Substitutions in a minibinder against endoribonuclease L-PSP

The surface this binder covers is largely helical, with exposed aromatic side chains on a loop at one side and small or aliphatic residues across the middle. It belongs to endoribonuclease L-PSP from a mine drainage metagenome.

Target sequence: MSVIKIIVPGIGRLPALCHAVVAGDFIFAPAHWEPGAVRCSWFPAASQTTQTLRNIELILQSCRASLADLVKLNVFMADIGDFATMNAAYLVVMGAEPPVRITVGKAALALGAVVEIDGVAYRPGAVART

Starting binder, 77 residues: SEEEEQRERKEFFIEWLRFAGQPDNPITLEQARILMREAGLSDELIAAVERAARAAGAPSEESLITVGELIEYVKQQ

The predicted pose of the binder on its target:
């Protein structure tokens, strides 16, 4: 089984991290919310959810995959009181056939984030793009 | 002004929906209301959007509309 580590141009990252790992047919693509990438501070739970899922989408597209290939998401929230807002924004992005998901709150998240999302996709024949 | 602030919030909400979603993605009216409140849209605008959705065949909070339909209902107000 091959393991390929991916850095996607145009998406921010911490130097300690790559954007994704392709391991056989699986793609591991946690989302990294980008400080300053969100235009509006009015509803950060919705905005960060949207941006995070779009970053996952861009990462998956670099592997010739899409959000439809996601099989599992883990959502980490600073405050579970934002759950309904996060979930509504999530559904705007994810559409009708979402993956399995767990959501937890009370997370101290990096870089002042209110939401981080970890994603696993299954895509037979996934390939890394350079 | 209060009217100008509401117009700006409405325009941002529409822009955000276009960025965030695909037109055919479904949401419930309850979820749409949550997002409109979080974006700071007035109760009057939210109620008008819900009336438009009900008139178009989405009678309850649990009814599904699409992201595209939500954009159009908000724009019409």
């Amino acid at each position: 089984m091959s393991v390929i580590k991916i850095i996607v141009p145009g998406i921010g990252r911490l130097p300690a991290l790559c954007h994704a790992v392709v391991a056989g047919d699986f793609i591991f693509a946690p989302a990294h919310w980008e400080p300053g990438a969100v235009r509006c501070s009015w509803f950060p739970a919705a905005s960060q959810t949207t941006q995070t899922l779009r970053n996952i989408e861009l990462i998956l597209q670099s592997c010739r995959a899409s959000l439809a290939d996601l099989v599992k998401l883990n959502v980490f929230m600073a405050d579970i009181g934002d759950f309904a807002t996060m979930n509504a924004a999530y559904l705007v992005v994810m559409g009708a056939e979402p993956p399995v998901r767990i959501t937890v709150g009370k997370a101290a998240l990096a870089l002042g984030a209110v939401v981080e999302i970890d994603g696993v996709a299954y895509r037979p024949g996934a390939v890394a793009r350079t | 002004s209060e009217e100008e602030e509401q117009r700006e919030r409405k325009e941002f909400f529409i822009e955000w929906l276009r960025f965030a979603g695909q037109p055919d993605n479904p949401i419930t009216l309850e979820q749409a209301r949550i997002l409109m409140r979080e974006a700071g849209l007035s109760d009057e605008l939210i109620a008008a959007v819900e009336r438009a959705a009900r008139a178009a065949g989405a009678p309850s909070e649990e009814s599904l509309i699409t992201v595209g339909e939500l954009i159009e209902y908000v724009k019409q107000q």

The binder's first helix lies along target W42, F43 and T50. Its second helix covers target A84, T85, A88 and A89, and the stretch between them reaches target L91 through A96. All structures and binding outcomes here are computed, and none has been measured.

The first round makes E38→A in the binder's second helix, and modeling suggests that the binder gains affinity. The glutamate rests against target T85, while alanine touches both T85 and target F43. Binder F19 loses contact with target R54. A small nonpolar group plausibly suits this spot beside an aromatic ring better than a charged one. The variant becomes the best design so far.

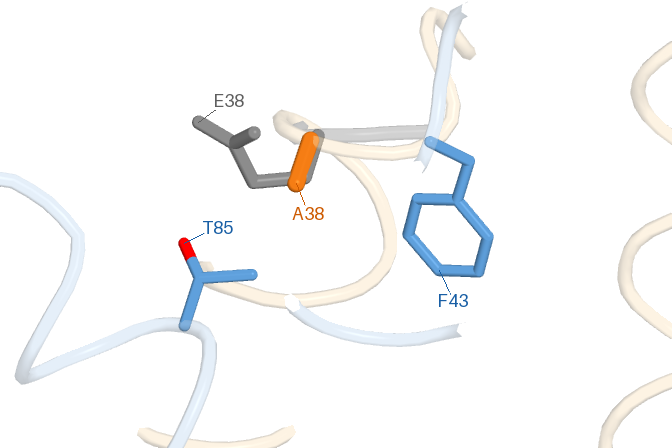
E38→A beside target F43 and T85, with the old side chain gray, the new one orange and target residues blue. These views use one predicted model apiece and draw its polar contacts as dashes; the discussion ignores those that don't recur across predictions.

Next come Q31→L and A38→E, both in the second helix. What they do to predicted binding is weaken it. Leucine keeps glutamine's contact with target A88 and adds L91. Glutamate hydrogen-bonds to target T85 but gives up F43, and binder L17 and I34 lose target V92 and T85, respectively. Undoing the earlier gain may explain the result, though leucine's share is unknown. Neither is kept.

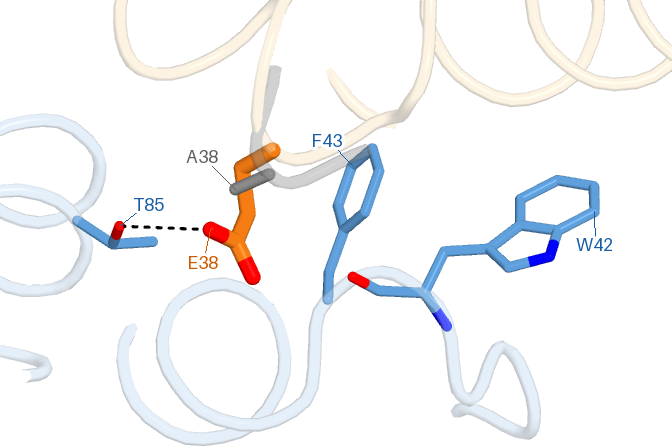
A38→E with target W42, F43 and T85.

E15→Q, in the first helix, is likely a wash. The glutamate forms a salt bridge with target R39, whereas glutamine finds no lasting partner, and binder I34 slips off target T85. The bridge seems to contribute little, as is common for ion pairs exposed to water. E15 stays.

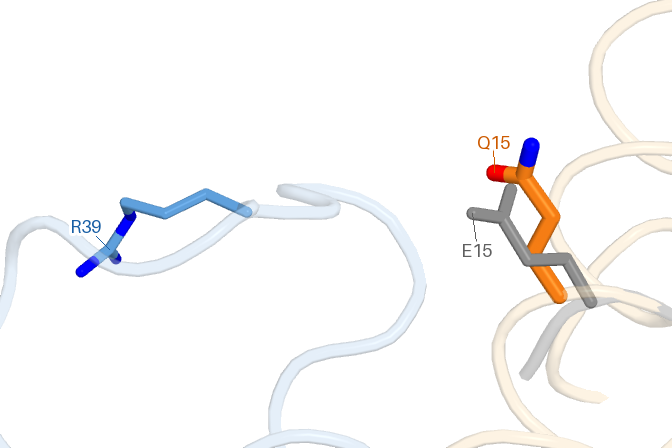
E15→Q with target R39.

With E15→G and L35→F together, modeling suggests a large loss of affinity. The variant has no reliable placement on the target, so its contacts cannot be read. Binder L35 normally sits against target A88 and A89, where a rigid ring may not fit. Glycine also removes the salt bridge and could loosen the first helix. Both are dropped.

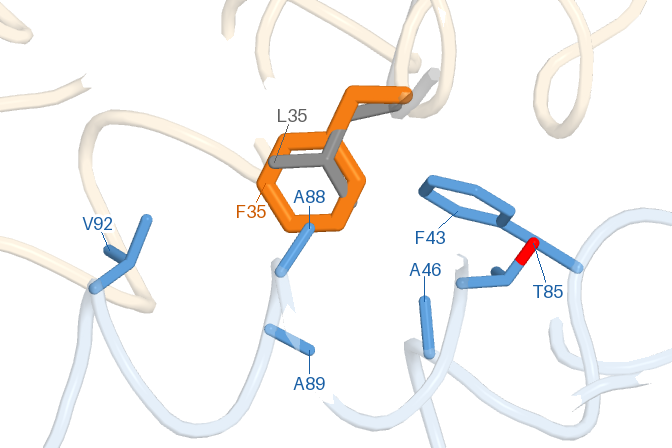
L35→F with target F43, A46, T85, A88, A89 and V92.

The next round pairs G21→A with A39→R, and the expected effect is much weaker binding. Again the complex cannot be modeled with confidence. Binder G21, in a loop, only grazes target V92, while binder A39, in the second helix, lies against target F43. Arginine could crowd that ring, or the loop could need glycine's flexibility. Neither is carried forward.

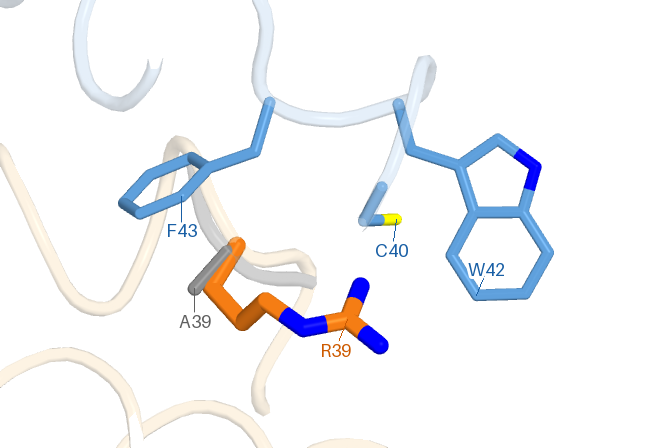
Binder A39→R with target C40, W42 and F43.

A38→E combined with E50→L is likely a setback. Binder position 50, in the third helix, makes no consistent target contact with either residue. Glutamate at 38 again keeps target T85 and loses F43, and the bridge from binder E15 to target R39 disappears. This fits a preference for alanine at 38, although leucine may contribute. Both are discarded.

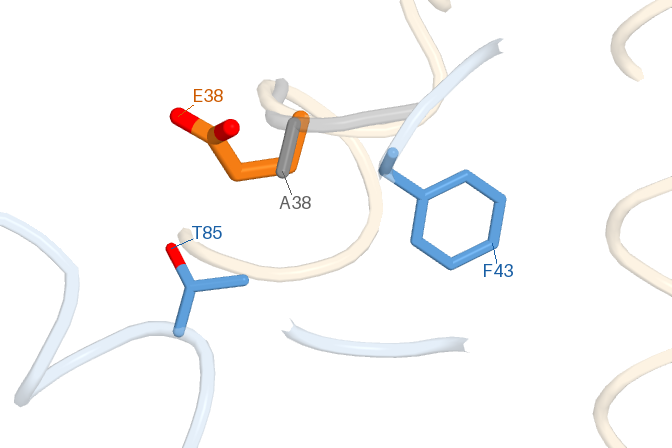
A38→E with target F43 and T85.

Upon Q31→E, modeling suggests that the binder retains its affinity. Both side chains lean on target A88, so this second-helix contact appears to tolerate a charge. The E15 salt bridge is lost here too, without evident cost. Q31 stays.

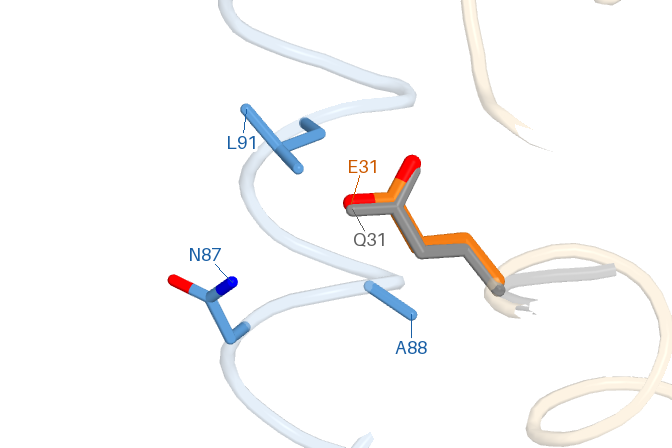
Q31→E with target N87, A88 and L91.

What W16→Y does to predicted binding is leave it about as is. Tyrosine preserves this first-helix residue's packing on target F43, A46 and T50 and its hydrogen bond to T50, but misses A89. Binder F19 gains target T50, Q51 and R54, while binder L17 loses target V92 and binder N25 loses V93 and G95. These shifts may offset one another. W16 is retained.

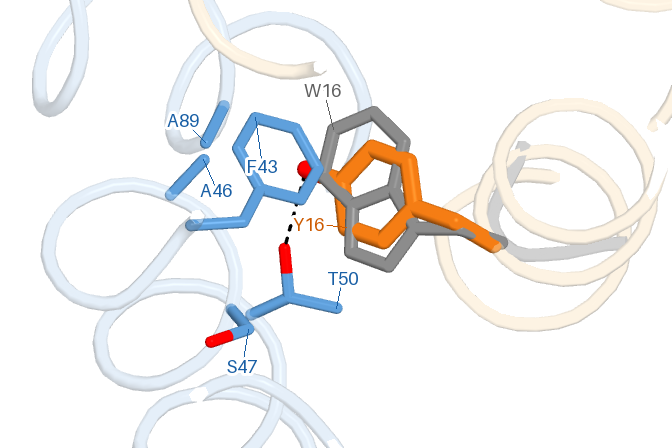
W16→Y with target F43, A46, S47, T50 and A89.

R9→A with E15→M, both in the first helix, is likely a step backward. Arginine lies against target W42, which alanine scarcely reaches. Methionine finds no replacement for the salt bridge, and binder F12 loses target C40. Since glutamine at 15 is tolerated, uncovering W42 is the likelier cause, though the two are not tested apart. Neither is kept.

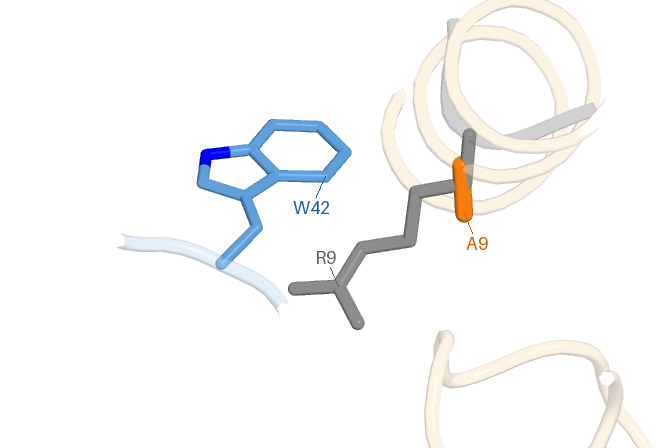
R9→A with target W42.

Modeling suggests that V67→I, in the fourth helix, leaves affinity about unchanged. Both branched hydrophobic side chains touch target V92, and the extra carbon finds no new partner. V67 stays.

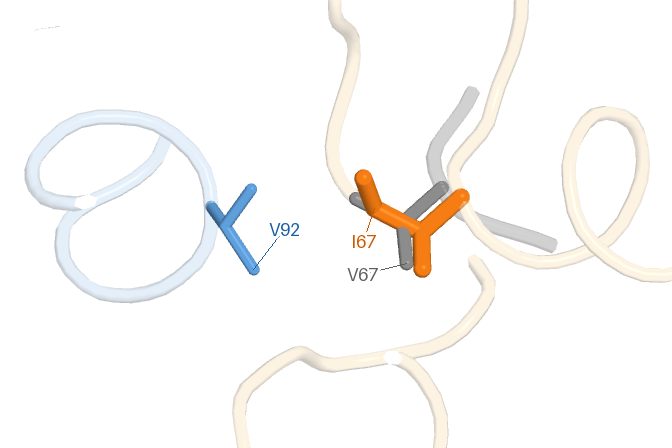
V67→I with target V92.

The following round makes R9→K and I27→L. Their predicted effect is to strengthen binding. Lysine, still long and positive, keeps the contact with target W42. On the binder's short strand, I27 by now only brushes target V92, whereas leucine settles against both L91 and V92. Binder Q22 also gains a backbone-to-backbone hydrogen bond with V92. Better hydrophobic fit is a reasonable explanation, but the credit belongs to the pair, and both enter the best design so far.

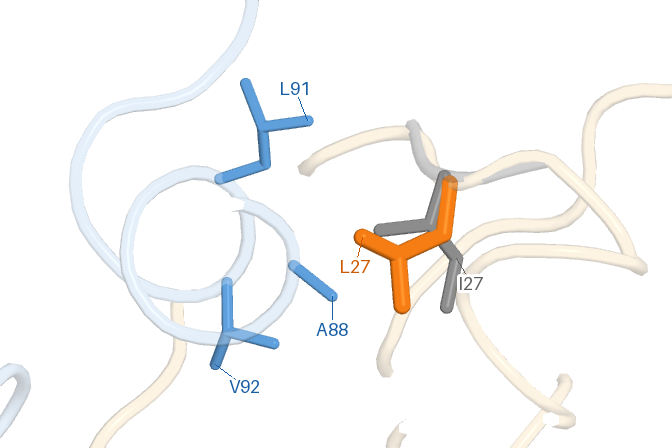
I27→L with target A88, L91 and V92.

E15→I with L35→F is likely a major setback. No dependable binding arrangement emerges. E15 already lacks a stable partner in the best design so far, while L35 still covers target A88 and A89. Phenylalanine at 35 is common to two such collapses, making its bulk the main suspect, although it is never tried alone. Both are dropped.

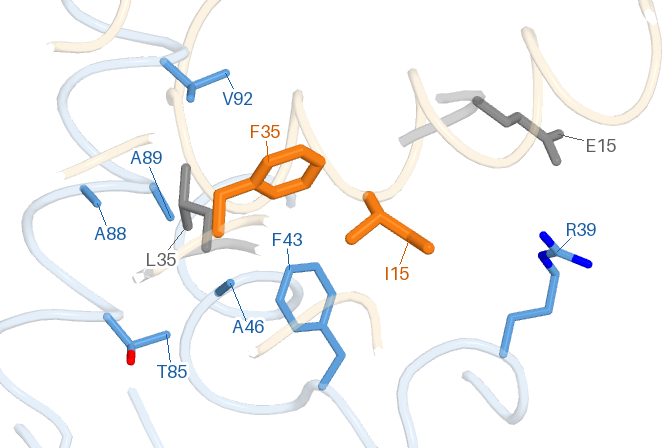
L35→F and E15→I, with the variant laid onto the earlier design's pose, beside target R39, F43, A46, T85, A88, A89 and V92.

After I14→L, modeling suggests that the binder holds its affinity. Neither residue engages the target from this first-helix position, so exchanging similar hydrophobic groups leaves the interface much the same. I14 stays.

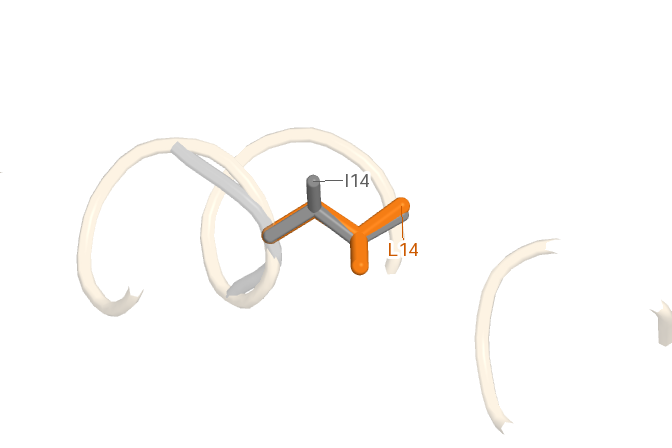
I14→L, with no target residue close enough to draw.

What F19→E does to computed binding is strengthen it. Both residues, in the first helix, make only glancing contact with target R54. Binder Q22 loses its hydrogen bond to target V92, and binder A38 loses target T85, so the contacts do not explain the gain. A negative charge near the arginine might help, but no salt bridge appears. This becomes the best design so far.

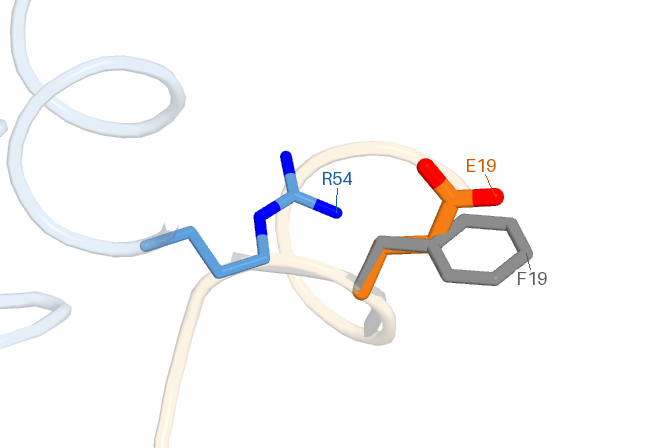
F19→E with target R54.

N25→D, in the binder's loop, is likely a severe setback. Asparagine hydrogen-bonds to the backbone of target V92 and V93 and rests on G95, while aspartate hardly touches even V92. Binder F12, L17 and L27 also lose contacts, and new ones from W16, A20 and A38 evidently do not compensate. Asparagine's amide can donate hydrogen bonds to backbone carbonyls and a carboxylate cannot, which probably explains the loss. N25 stays.

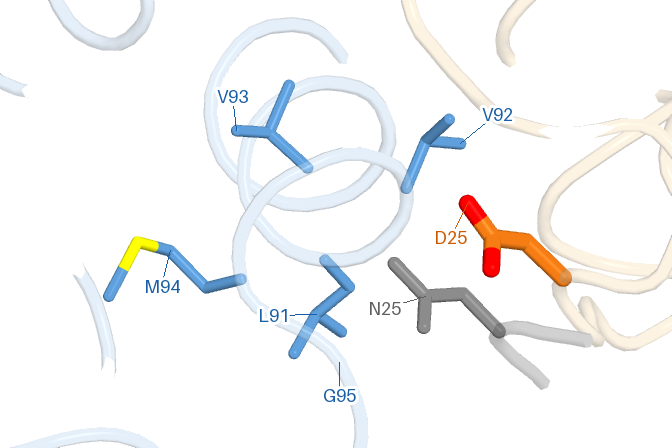
N25→D with target L91, V92, V93, M94 and G95.

Upon A38→I, modeling suggests that the binder loses much of its affinity. Isoleucine keeps target F43 and adds T85, but neighboring binder A39 loses its backbone hydrogen bond to target W42. The branched side chain may hold the helix away. With glutamate also disfavored, small size seems to matter more here than hydrophobicity alone. A38 stays.

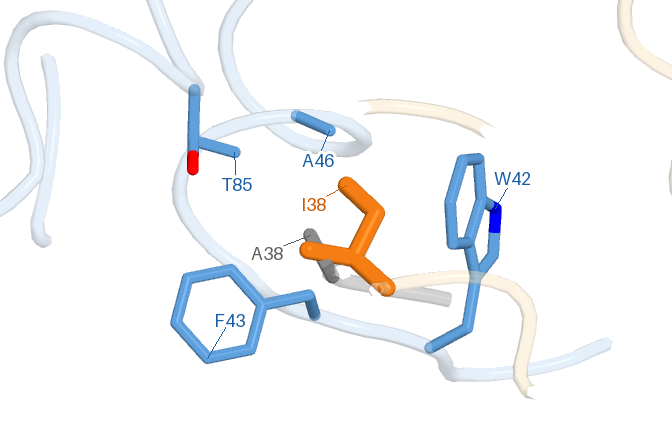
A38→I with target W42, F43, A46 and T85.

What binder A39→K does to predicted binding is weaken it. Lysine hydrogen-bonds to target S47 but forfeits alanine's packing on F43 and its backbone bond to W42. Like the earlier arginine variant, it suggests that a long, charged side chain disturbs this close approach. A39 stays.

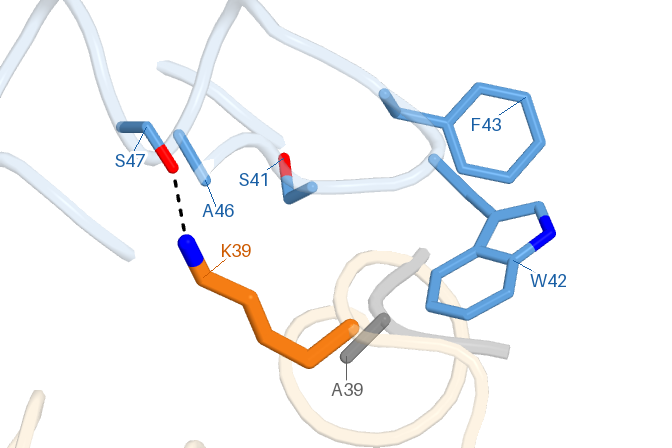
Binder A39→K with target S41, W42, F43, A46 and S47.

The best design overall carries R9→K, F19→E, I27→L and E38→A. Its interface is confidently modeled, and its predicted binding is far better than that of the start.

Final sequence: SEEEEQREKKEFFIEWLREAGQPDNPLTLEQARILMRAAGLSDELIAAVERAARAAGAPSEESLITVGELIEYVKQQ

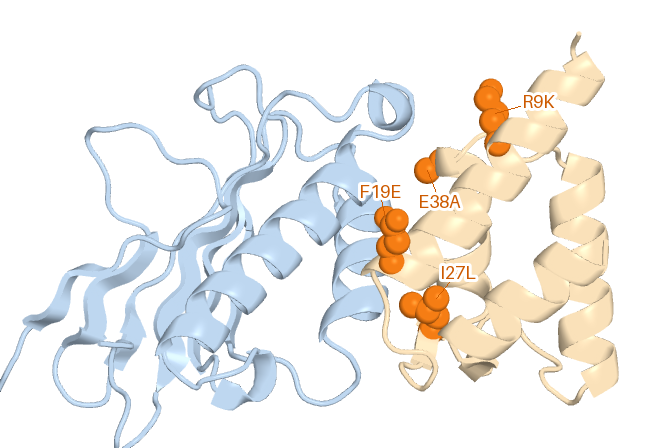
The final complex, with the target pale blue, the binder pale orange and side chains that differ from the start as orange spheres.

Against this target, the predictions favor close nonpolar packing secured by hydrogen bonds. Around target W42 and F43, they favor a long positive side chain at binder position 9 and alanines at 38 and 39. Binder F12 and F13 also cover F43, though neither is varied. Position 16 accepts tryptophan or tyrosine, each packing there and bonding to target T50. Binder L35 suits target A88 and A89, while L17, L27 and V67 gather around target V92, with asparagine at 25 holding the adjacent backbone.

At the edges, glutamate is preferred to phenylalanine at binder position 19, and the salt bridge to target R39 appears dispensable. The predictions argue against larger side chains at binder 38 and 39 and aspartate at 25 and, less certainly, against phenylalanine at 35 and a short side chain at 9.